Q: What is the target, and where does the binder start? These are the two sequences.
Target sequence: MYRKIVFPVDLTHIDQLARALQTAIDLALHYKAEICFLGVTGTAPSAIARTPHDYENKLAAFASEQGLAHGLTTSFKACLSHDPTIDTDKTLLAAIEELGGDLVVMQTHAPQALDYVWAGHGDTIAARSQASVFLVR
Starting binder: SIKDELEKKVASLPGGKYEVASIEEEEDDDNRTLIINFKDKDGSKPPRIVVTRRKSSKDISVASSASLASEDSAILAKYAKEVARKYLLQ

In silico complex, binder last:
């Protein structure tokens, strides 16, 4: 079965990802799998982090809280993206392979979050990754 | 100090693979969190271990950098929990 679920998260829009997050949690509990929360950040300050170090701290805290809340083993990986319009698909594919993820659960779009960092990338992940992919709408 | 206590446990691991660089603390309305940063050795990306305690239940949980091998992650998480419990439950 699945042993490691990769969940691409957008820390600025967590409220928009509730269904996808709950799906990943439910599947992880069912399969006794771990979840790796995968984030992407640029080098410029954002609403949630001034630096990539700051961003990774926030992602790590989020992962730890999810593990605590749900009784799951969690991990985290923050990727650096210099241009999200160009390299986001490559970054996500490479991270999934490096992590050894066998299932990806991700939100495809967030209608109330036009800057949702993973928006529209699910199709490429489903077509190109060796992992199983669960696209949540 | 919490860093000194954690270093004692980490130093017991063979090969001197891990050394604590710093510990950061964060707190919000619901949780207290310690972020344990290790020094970069052998050109590897430095790992982190994050320990969170929920204020209402005193439960403690750990998340690890995905780059840690599962065997090392389990041992470091055990040490982090043991040390952090004394600090986070105050």
């Amino acid at each position: 079965m699945y042993r490691k679920i990769v969940f691409p998260v957008d820390l600025t829009h967590i409220d928009q990802l509730a269904r996808a997050l709950q799906t990943a949690i439910d599947l992880a509990l069912h399969y006794k799998a771990e979840i790796c929360f995968l984030g992407v950040t640029g080098t410029a300050p954002s609403a949630i982090a001034r630096t990539p170090h700051d961003y990774e701290n926030k992602l790590a805290a989020f992962a730890s809280e999810q593990g605590l809340a749900h009784g799951l083993t969690t991990s985290f990986k923050a990727c650096l993206s210099h241009d999200p319009t160009i390299d986001t698909d490559k970054t996500l594919l490479a991270a999934i392979e490096e992590l050894g993820g066998d299932l990806v659960v991700m939100q495809t779009h967030a209608p109330q979050a036009l800057d949702y960092v993973w928006a529209g990338h699910g199709d490429t992940i489903a077509a190109r990754s060796q992992a199983s992919v669960f696209l949540v709408r | 100090s919490i860093k000194d206590e954690l270093e004692k446990k980490v130093a017991s691991l063979p090969g001197g693979k891990y050394e604590v660089a710093s510990i950061e603390e964060e707190e919000d309305d619901d949780n207290r969190t310690l972020i344990i940063n290790f020094k970069d050795k052998d050109g590897s990306k430095p790992p982190r271990i994050v320990v969170t305690r929920r204020k209402s239940s005193k439960d403690i949980s750990v998340a690890s950098s995905a780059s840690l091998a599962s065997e090392d992650s389990a041992i470091l998480a055990k040490y982090a929990k043991e040390v952090a419990r004394k600090y986070l439950l105050q």

A: The target is UspA, a universal stress protein from Paracoccaceae; proteins of this family help bacteria cope with stress. The binder is a 90-residue minibinder. Every structure and every outcome discussed here is calculated, and none has been measured at the bench.

Q: What does the binding site look like?

A: It joins a mostly helical stretch of the target, His53 to Ala69, to a strand running from Thr74 to Ala78. It offers acids (Glu56, Glu65), small residues (Ala60, Ala63, Ser64) and greasy ones (Leu68, Phe76). The binder meets it mainly with its own strands: Ser64 and Ala66 of the binder pair with target Phe76 backbone to backbone, while Glu24 and Arg48 reach His53 and Asn57.

Q: Start with p.Ser65Val, in the binder's fourth strand. What does it do?

A: It is predicted to be harmful, so the working design stays as it is. Ser65 packs against target Phe76, and Val65 does the same. The one listed loss is elsewhere, where Arg48 no longer packs on His53. The added greasy bulk wins no new contact, but the contacts don't really explain the drop.

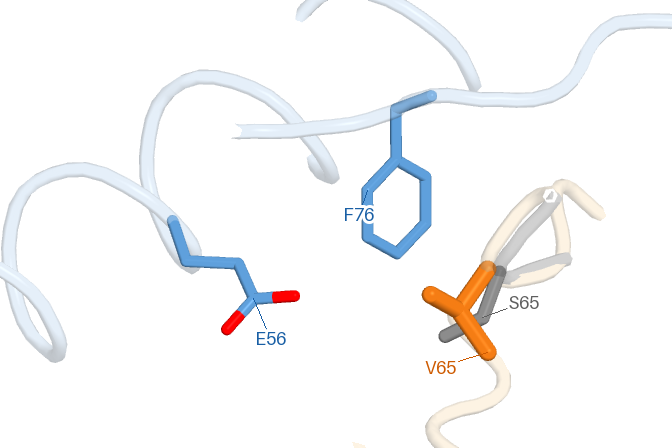
Close-up of p.Ser65Val, with the old side chain in gray, the new one in orange, and target residues Glu56 and Phe76 in blue. Each close-up shows one of several predicted models, with close polar atoms joined by dashes; the text counts only contacts that most of the models share.

Q: And p.Val50Ile, in strand 3?

A: This variant is expected to hurt binding, and the edit is dropped. Val50 packs on target Ala60, Ser64 and Phe76; Ile50 keeps Ala60 and Phe76 but loses Ser64. Nearby, Glu24 loses its hydrogen bond to Asn57, and Ser61 swaps a bond to the backbone of Leu68 for one to Ser64. Perhaps the larger side chain is a poor fit here.

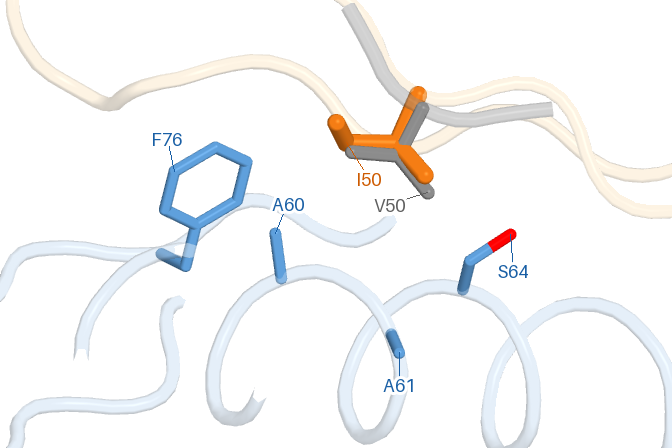
Close-up of p.Val50Ile with target residues Ala60, Ala61, Ser64 and Phe76.

Q: What about p.Arg48Lys, also in strand 3?

A: It is predicted to stabilize the complex by a large margin, and it joins the working design. Arg48 bonds to His53 and Asn57, packs on His53 and Glu56, and forms a salt bridge with Glu56. Lys48 gives up His53 but keeps the salt bridge and the Asn57 bond, and it now packs on Phe76. Keeping the positive charge near Glu56 makes sense, though the contacts alone don't account for so large a gain.

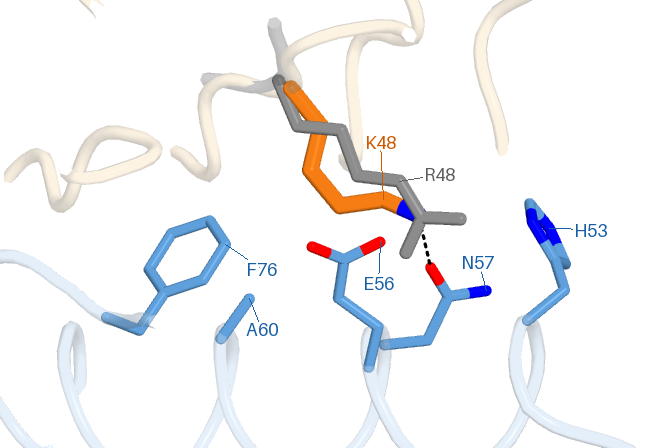
Close-up of p.Arg48Lys with target residues His53, Glu56, Asn57, Ala60 and Phe76.

Q: Now p.Ser61Leu, in strand 4?

A: It is predicted to destabilize the complex severely, so Ser61 stays. In the working design, Ser61 bonds to target Ser64 through its backbone, and its side chain bonds to the backbones of Ser64 and Leu68. Leu61 can't be placed reliably in the model, so its contacts are unknown. What is certain is that leucine's side chain cannot hydrogen bond, which probably matters here.

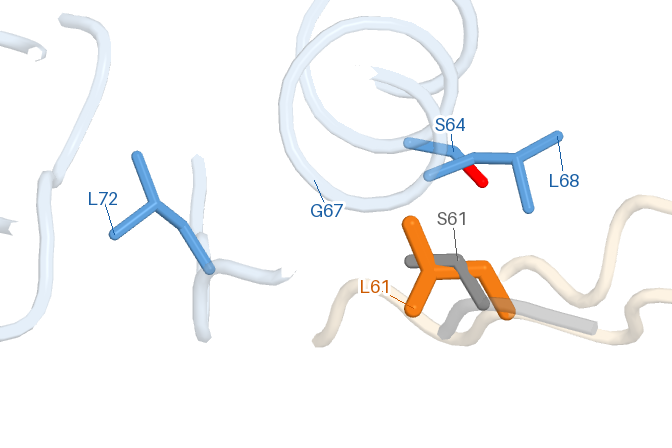
Close-up of p.Ser61Leu with target residues Ser64, Gly67, Leu68 and Leu72.

Q: How does p.Ala66Lys fare, in the loop after that strand?

A: It is predicted to be harmful and is not kept. Ala66 pairs with target Phe76 backbone to backbone; Lys66 loses that pairing and only grazes Ser75. Lys45 of the binder also loses its salt bridge with Glu56 and its bond to the backbone of Ala78. A likely reason is that the long, charged side chain disturbs a spot that suits a small one.

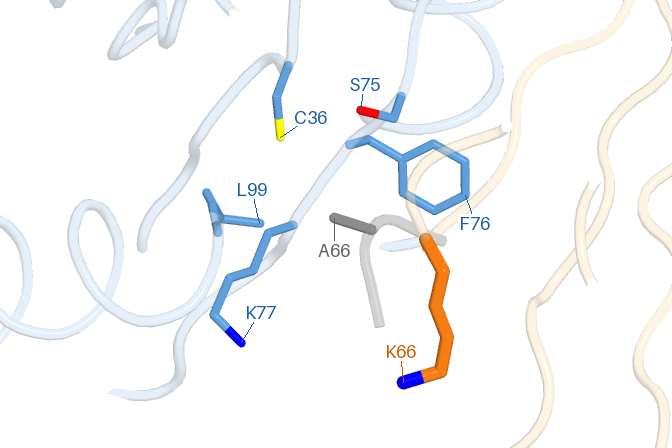
Close-up of p.Ala66Lys with target residues Cys36, Ser75, Phe76, Lys77 and Leu99.

Q: Returning to position 61, what does p.Ser61Asp do?

A: This variant is expected to hurt badly, and the working design is unchanged. Asp61 packs on target Gly67 and Leu68, but every hydrogen bond that Ser61 makes to Ser64 and Leu68 is gone. The binder's own Ser64 also loses its backbone pairing with target Thr74. Asp61 brings a negative charge that finds no positive partner in the model, a plausible cost.

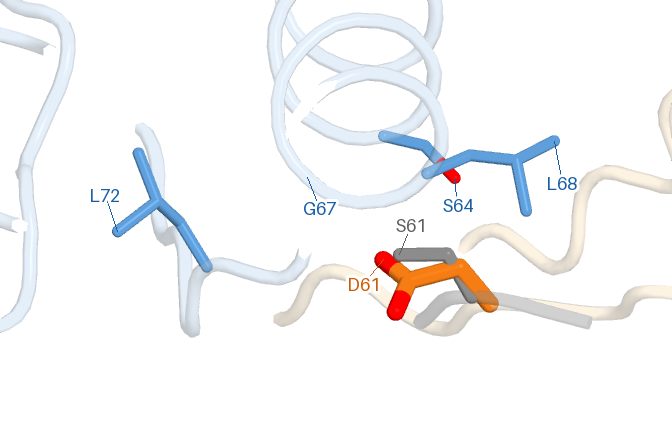
Close-up of p.Ser61Asp with target residues Ser64, Gly67, Leu68 and Leu72.

Q: And p.Ala63Gly, in the middle of strand 4?

A: It is predicted to be strongly harmful, so binder Ala63 remains. That alanine packs on the target's Ala63, Ser64 and Phe76. Gly63 has only faint contact with Ser64, Thr74 and Phe76, and the neighboring backbone pairing with Thr74 disappears. Lys48 gains a bond to His53, which evidently doesn't compensate. The missing methyl group probably leaves too little to pack.

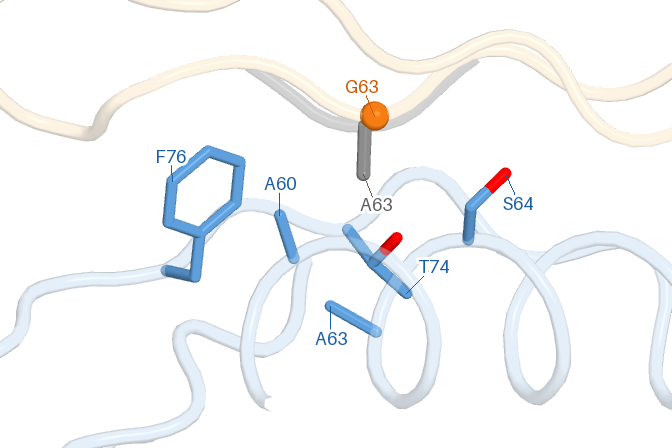
Close-up of p.Ala63Gly with target residues Ala60, Ala63, Ser64, Thr74 and Phe76.

Q: Next door, what of p.Val62Ala?

A: It is predicted to be helpful, and the working design takes it on. Val62 and Ala62 alike make only slight contact with target Ser64 and Thr74. Around them, the backbone of Val50 gains a hydrogen bond to Ser64, while the side chain of Ser61 loses its bond to the backbone of Ser64. That is an even trade, so the contacts leave the gain unexplained.

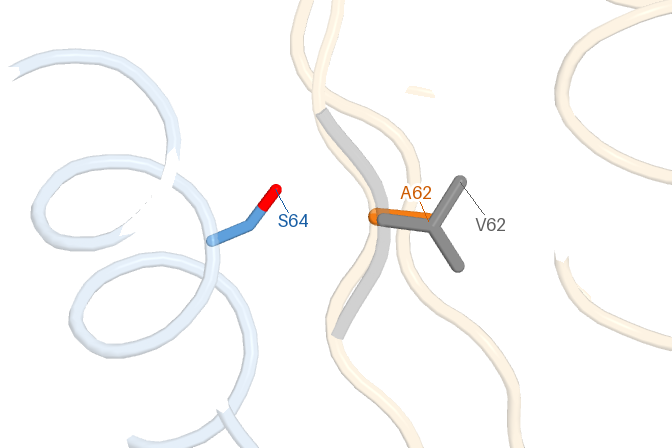
Close-up of p.Val62Ala with target residue Ser64.

Q: What happens with p.Ala74Lys, in the binder's second helix?

A: It is predicted to be neutral, and the working design keeps Ala74. Neither residue has a lasting contact with the target, so the new charge most likely has nothing there to act on.

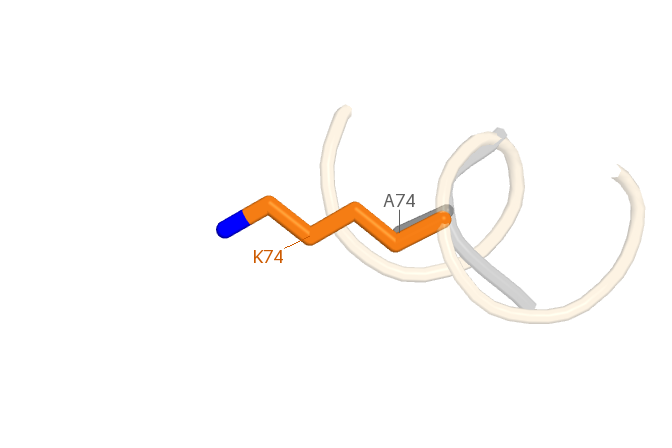
Close-up of p.Ala74Lys, where no target residue is close enough to be drawn.

Q: And p.Glu26Leu, in strand 1?

A: This edit is expected to make next to no difference, and Glu26 stays. At this stage neither Glu26 nor Leu26 holds a steady contact with the target. The backbone bond from Val50 to Ser64 drops out, with little apparent effect.

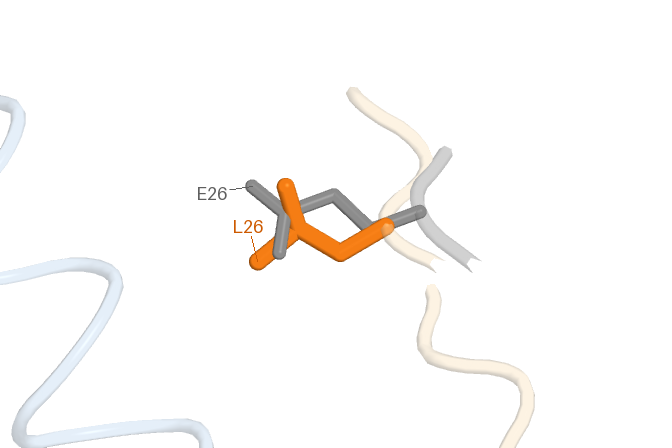
Close-up of p.Glu26Leu, where no target residue is close enough to be drawn.

Q: Position 50 again: what about p.Val50Ala?

A: It is expected to help, and it becomes part of the working design. Ala50 still packs on target Ala60, and its backbone still bonds to Ser64. Elsewhere, Glu26 gains a salt bridge with Lys58 and Thr33 packs on Ala61, though the binder's Ser64 loses its pairing with Thr74. With isoleucine predicted to hurt here, a small side chain seems to suit this spot best.

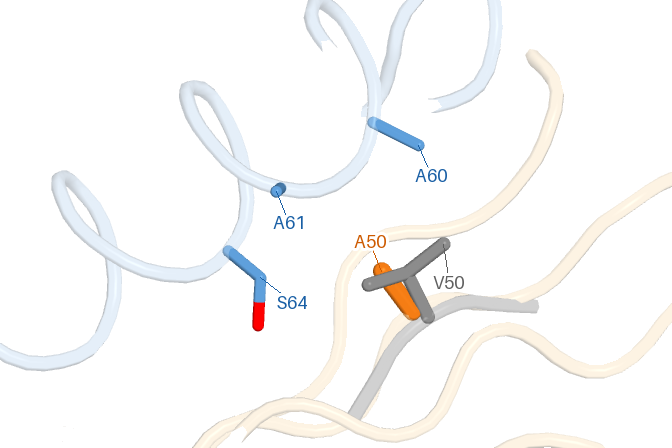
Close-up of p.Val50Ala with target residues Ala60, Ala61 and Ser64.

Q: What does p.Glu24Asp change, in strand 1?

A: It is predicted to be harmless but no better, so Glu24 stays. Both acids hydrogen bond to target His53 and Asn57. The shorter side chain seems to do the same job.

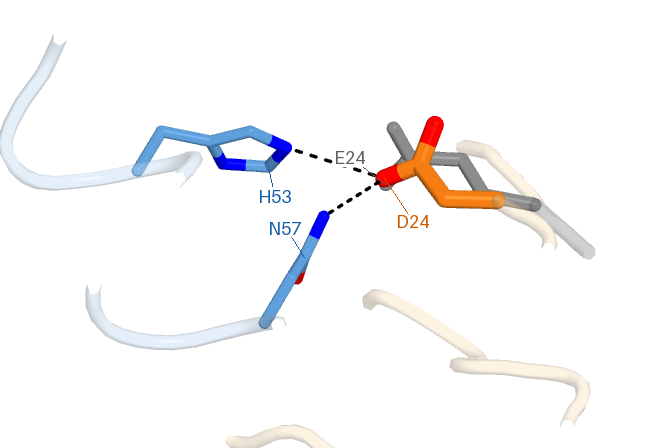
Close-up of p.Glu24Asp with target residues His53 and Asn57.

Q: And p.Thr52Ser, in strand 3?

A: No real change is predicted, and Thr52 is retained. Ser52 keeps both the backbone and side-chain bonds to target Ser64 and still packs on Ser64 and Glu65. Only the packing on Leu68 goes, plausibly because serine lacks threonine's methyl group.

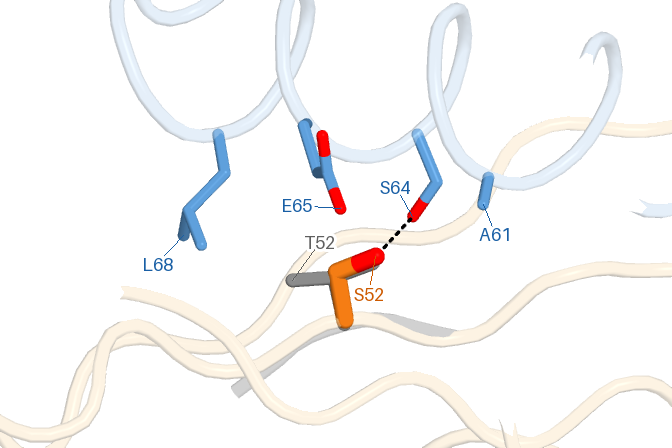
Close-up of p.Thr52Ser with target residues Ala61, Ser64, Glu65 and Leu68.

Q: Does p.Asn31Phe, in strand 2, alter anything?

A: Its predicted effect is about nil, and Asn31 stays. Asn31 only brushes target Glu65 and Leu68, whereas the large aromatic Phe31 packs on both. In exchange, Arg54 loses its packing on Leu68 and binder Ala63 its packing on Thr74, so gains and losses may cancel.

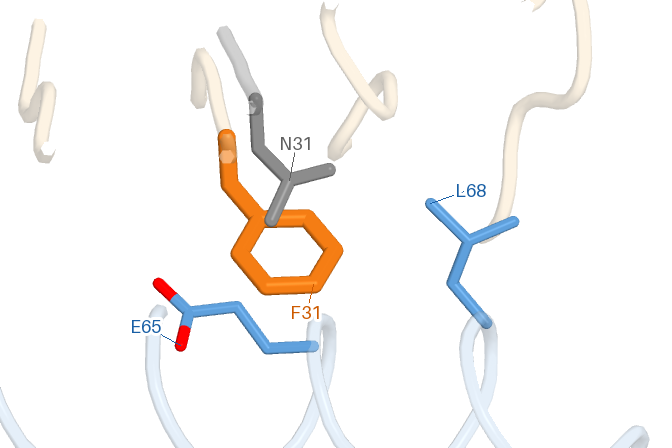
Close-up of p.Asn31Phe with target residues Glu65 and Leu68.

Q: What about p.Arg54Tyr, in strand 3?

A: It is predicted to be neutral, and the working design keeps Arg54. Either side chain packs on target Leu68. Arg54 makes no salt bridge in the working design, so losing its charge probably costs little.

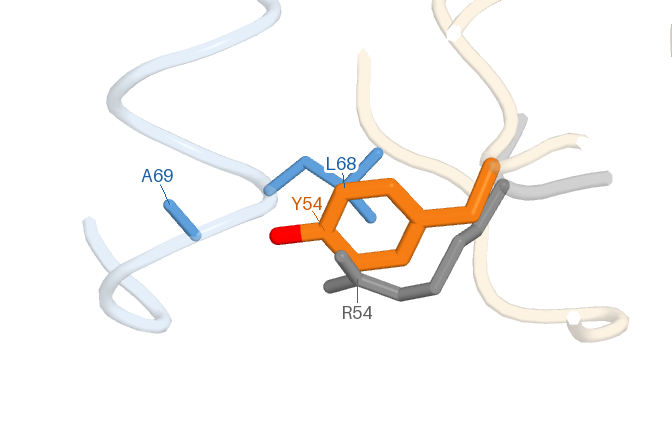
Close-up of p.Arg54Tyr with target residues Leu68 and Ala69.

Q: And p.Ala63Val, back in strand 4?

A: It is predicted to destabilize the complex, so binder Ala63 stays. Val63 packs on the same target residues: Ala63, Ser64, Thr74 and Phe76. But Ala50, Thr52 and Ser61 all lose their backbone bonds to Ser64. The extra bulk may push the strands out of their best fit.

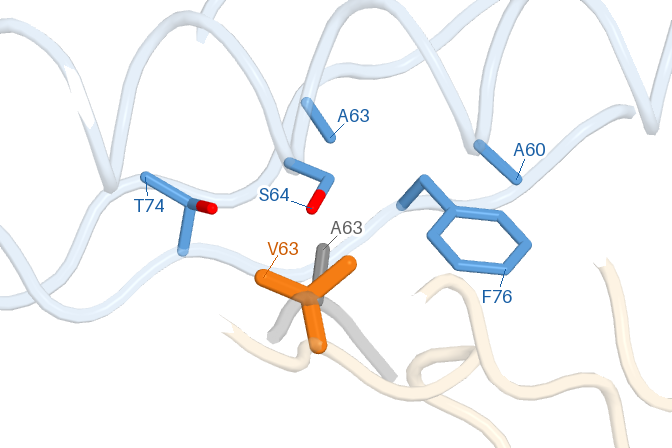
Close-up of p.Ala63Val with target residues Ala60, Ala63, Ser64, Thr74 and Phe76.

Q: Which design comes out best overall?

A: The one carrying p.Arg48Lys, p.Val62Ala and p.Val50Ala, predicted to bind far better than the start.
Final design: SIKDELEKKVASLPGGKYEVASIEEEEDDDNRTLIINFKDKDGSKPPKIAVTRRKSSKDISAASSASLASEDSAILAKYAKEVARKYLLQ

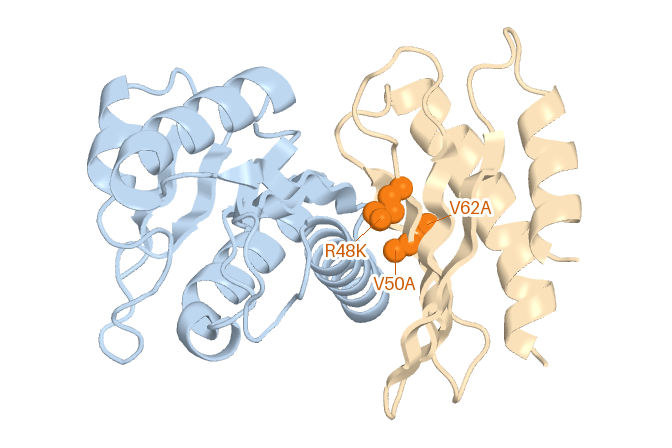
The whole final complex, with the target in pale blue, the binder in pale orange, and the side chains that differ from the start as orange spheres.

Q: What, then, does this target want from a binder?

A: The predictions favor small side chains where binder strands 3 and 4 meet the target's Ala60, Ala63, Ser64 and Phe76. Position 63 wants alanine exactly, since glycine and valine both look harmful. Position 50 also favors alanine, over valine and still more over isoleucine. Alanine is better than valine at 62 too, for reasons the contacts don't show.

Position 61 calls for serine, a small polar residue that can bond to Ser64 and pack on Leu68; leucine and aspartate are both predicted to be very costly. Position 48 favors lysine, which keeps a positive charge beside Glu56. Serine at 65 and alanine at 66 are best left alone, at least against valine and lysine respectively.

Other positions are more forgiving. An acid of either length serves at 24, a small hydroxyl residue at 52, and either arginine or tyrosine against Leu68 at 54. Position 31 tolerates phenylalanine, and 74 lies away from the interface. Leucine is tolerated at 26, but that test comes before Glu26 gains its salt bridge with Lys58, so the acid may matter more in the final design. Above all, the predictions advise against adding bulk or unpaired charge along strand 4 and the loop after it.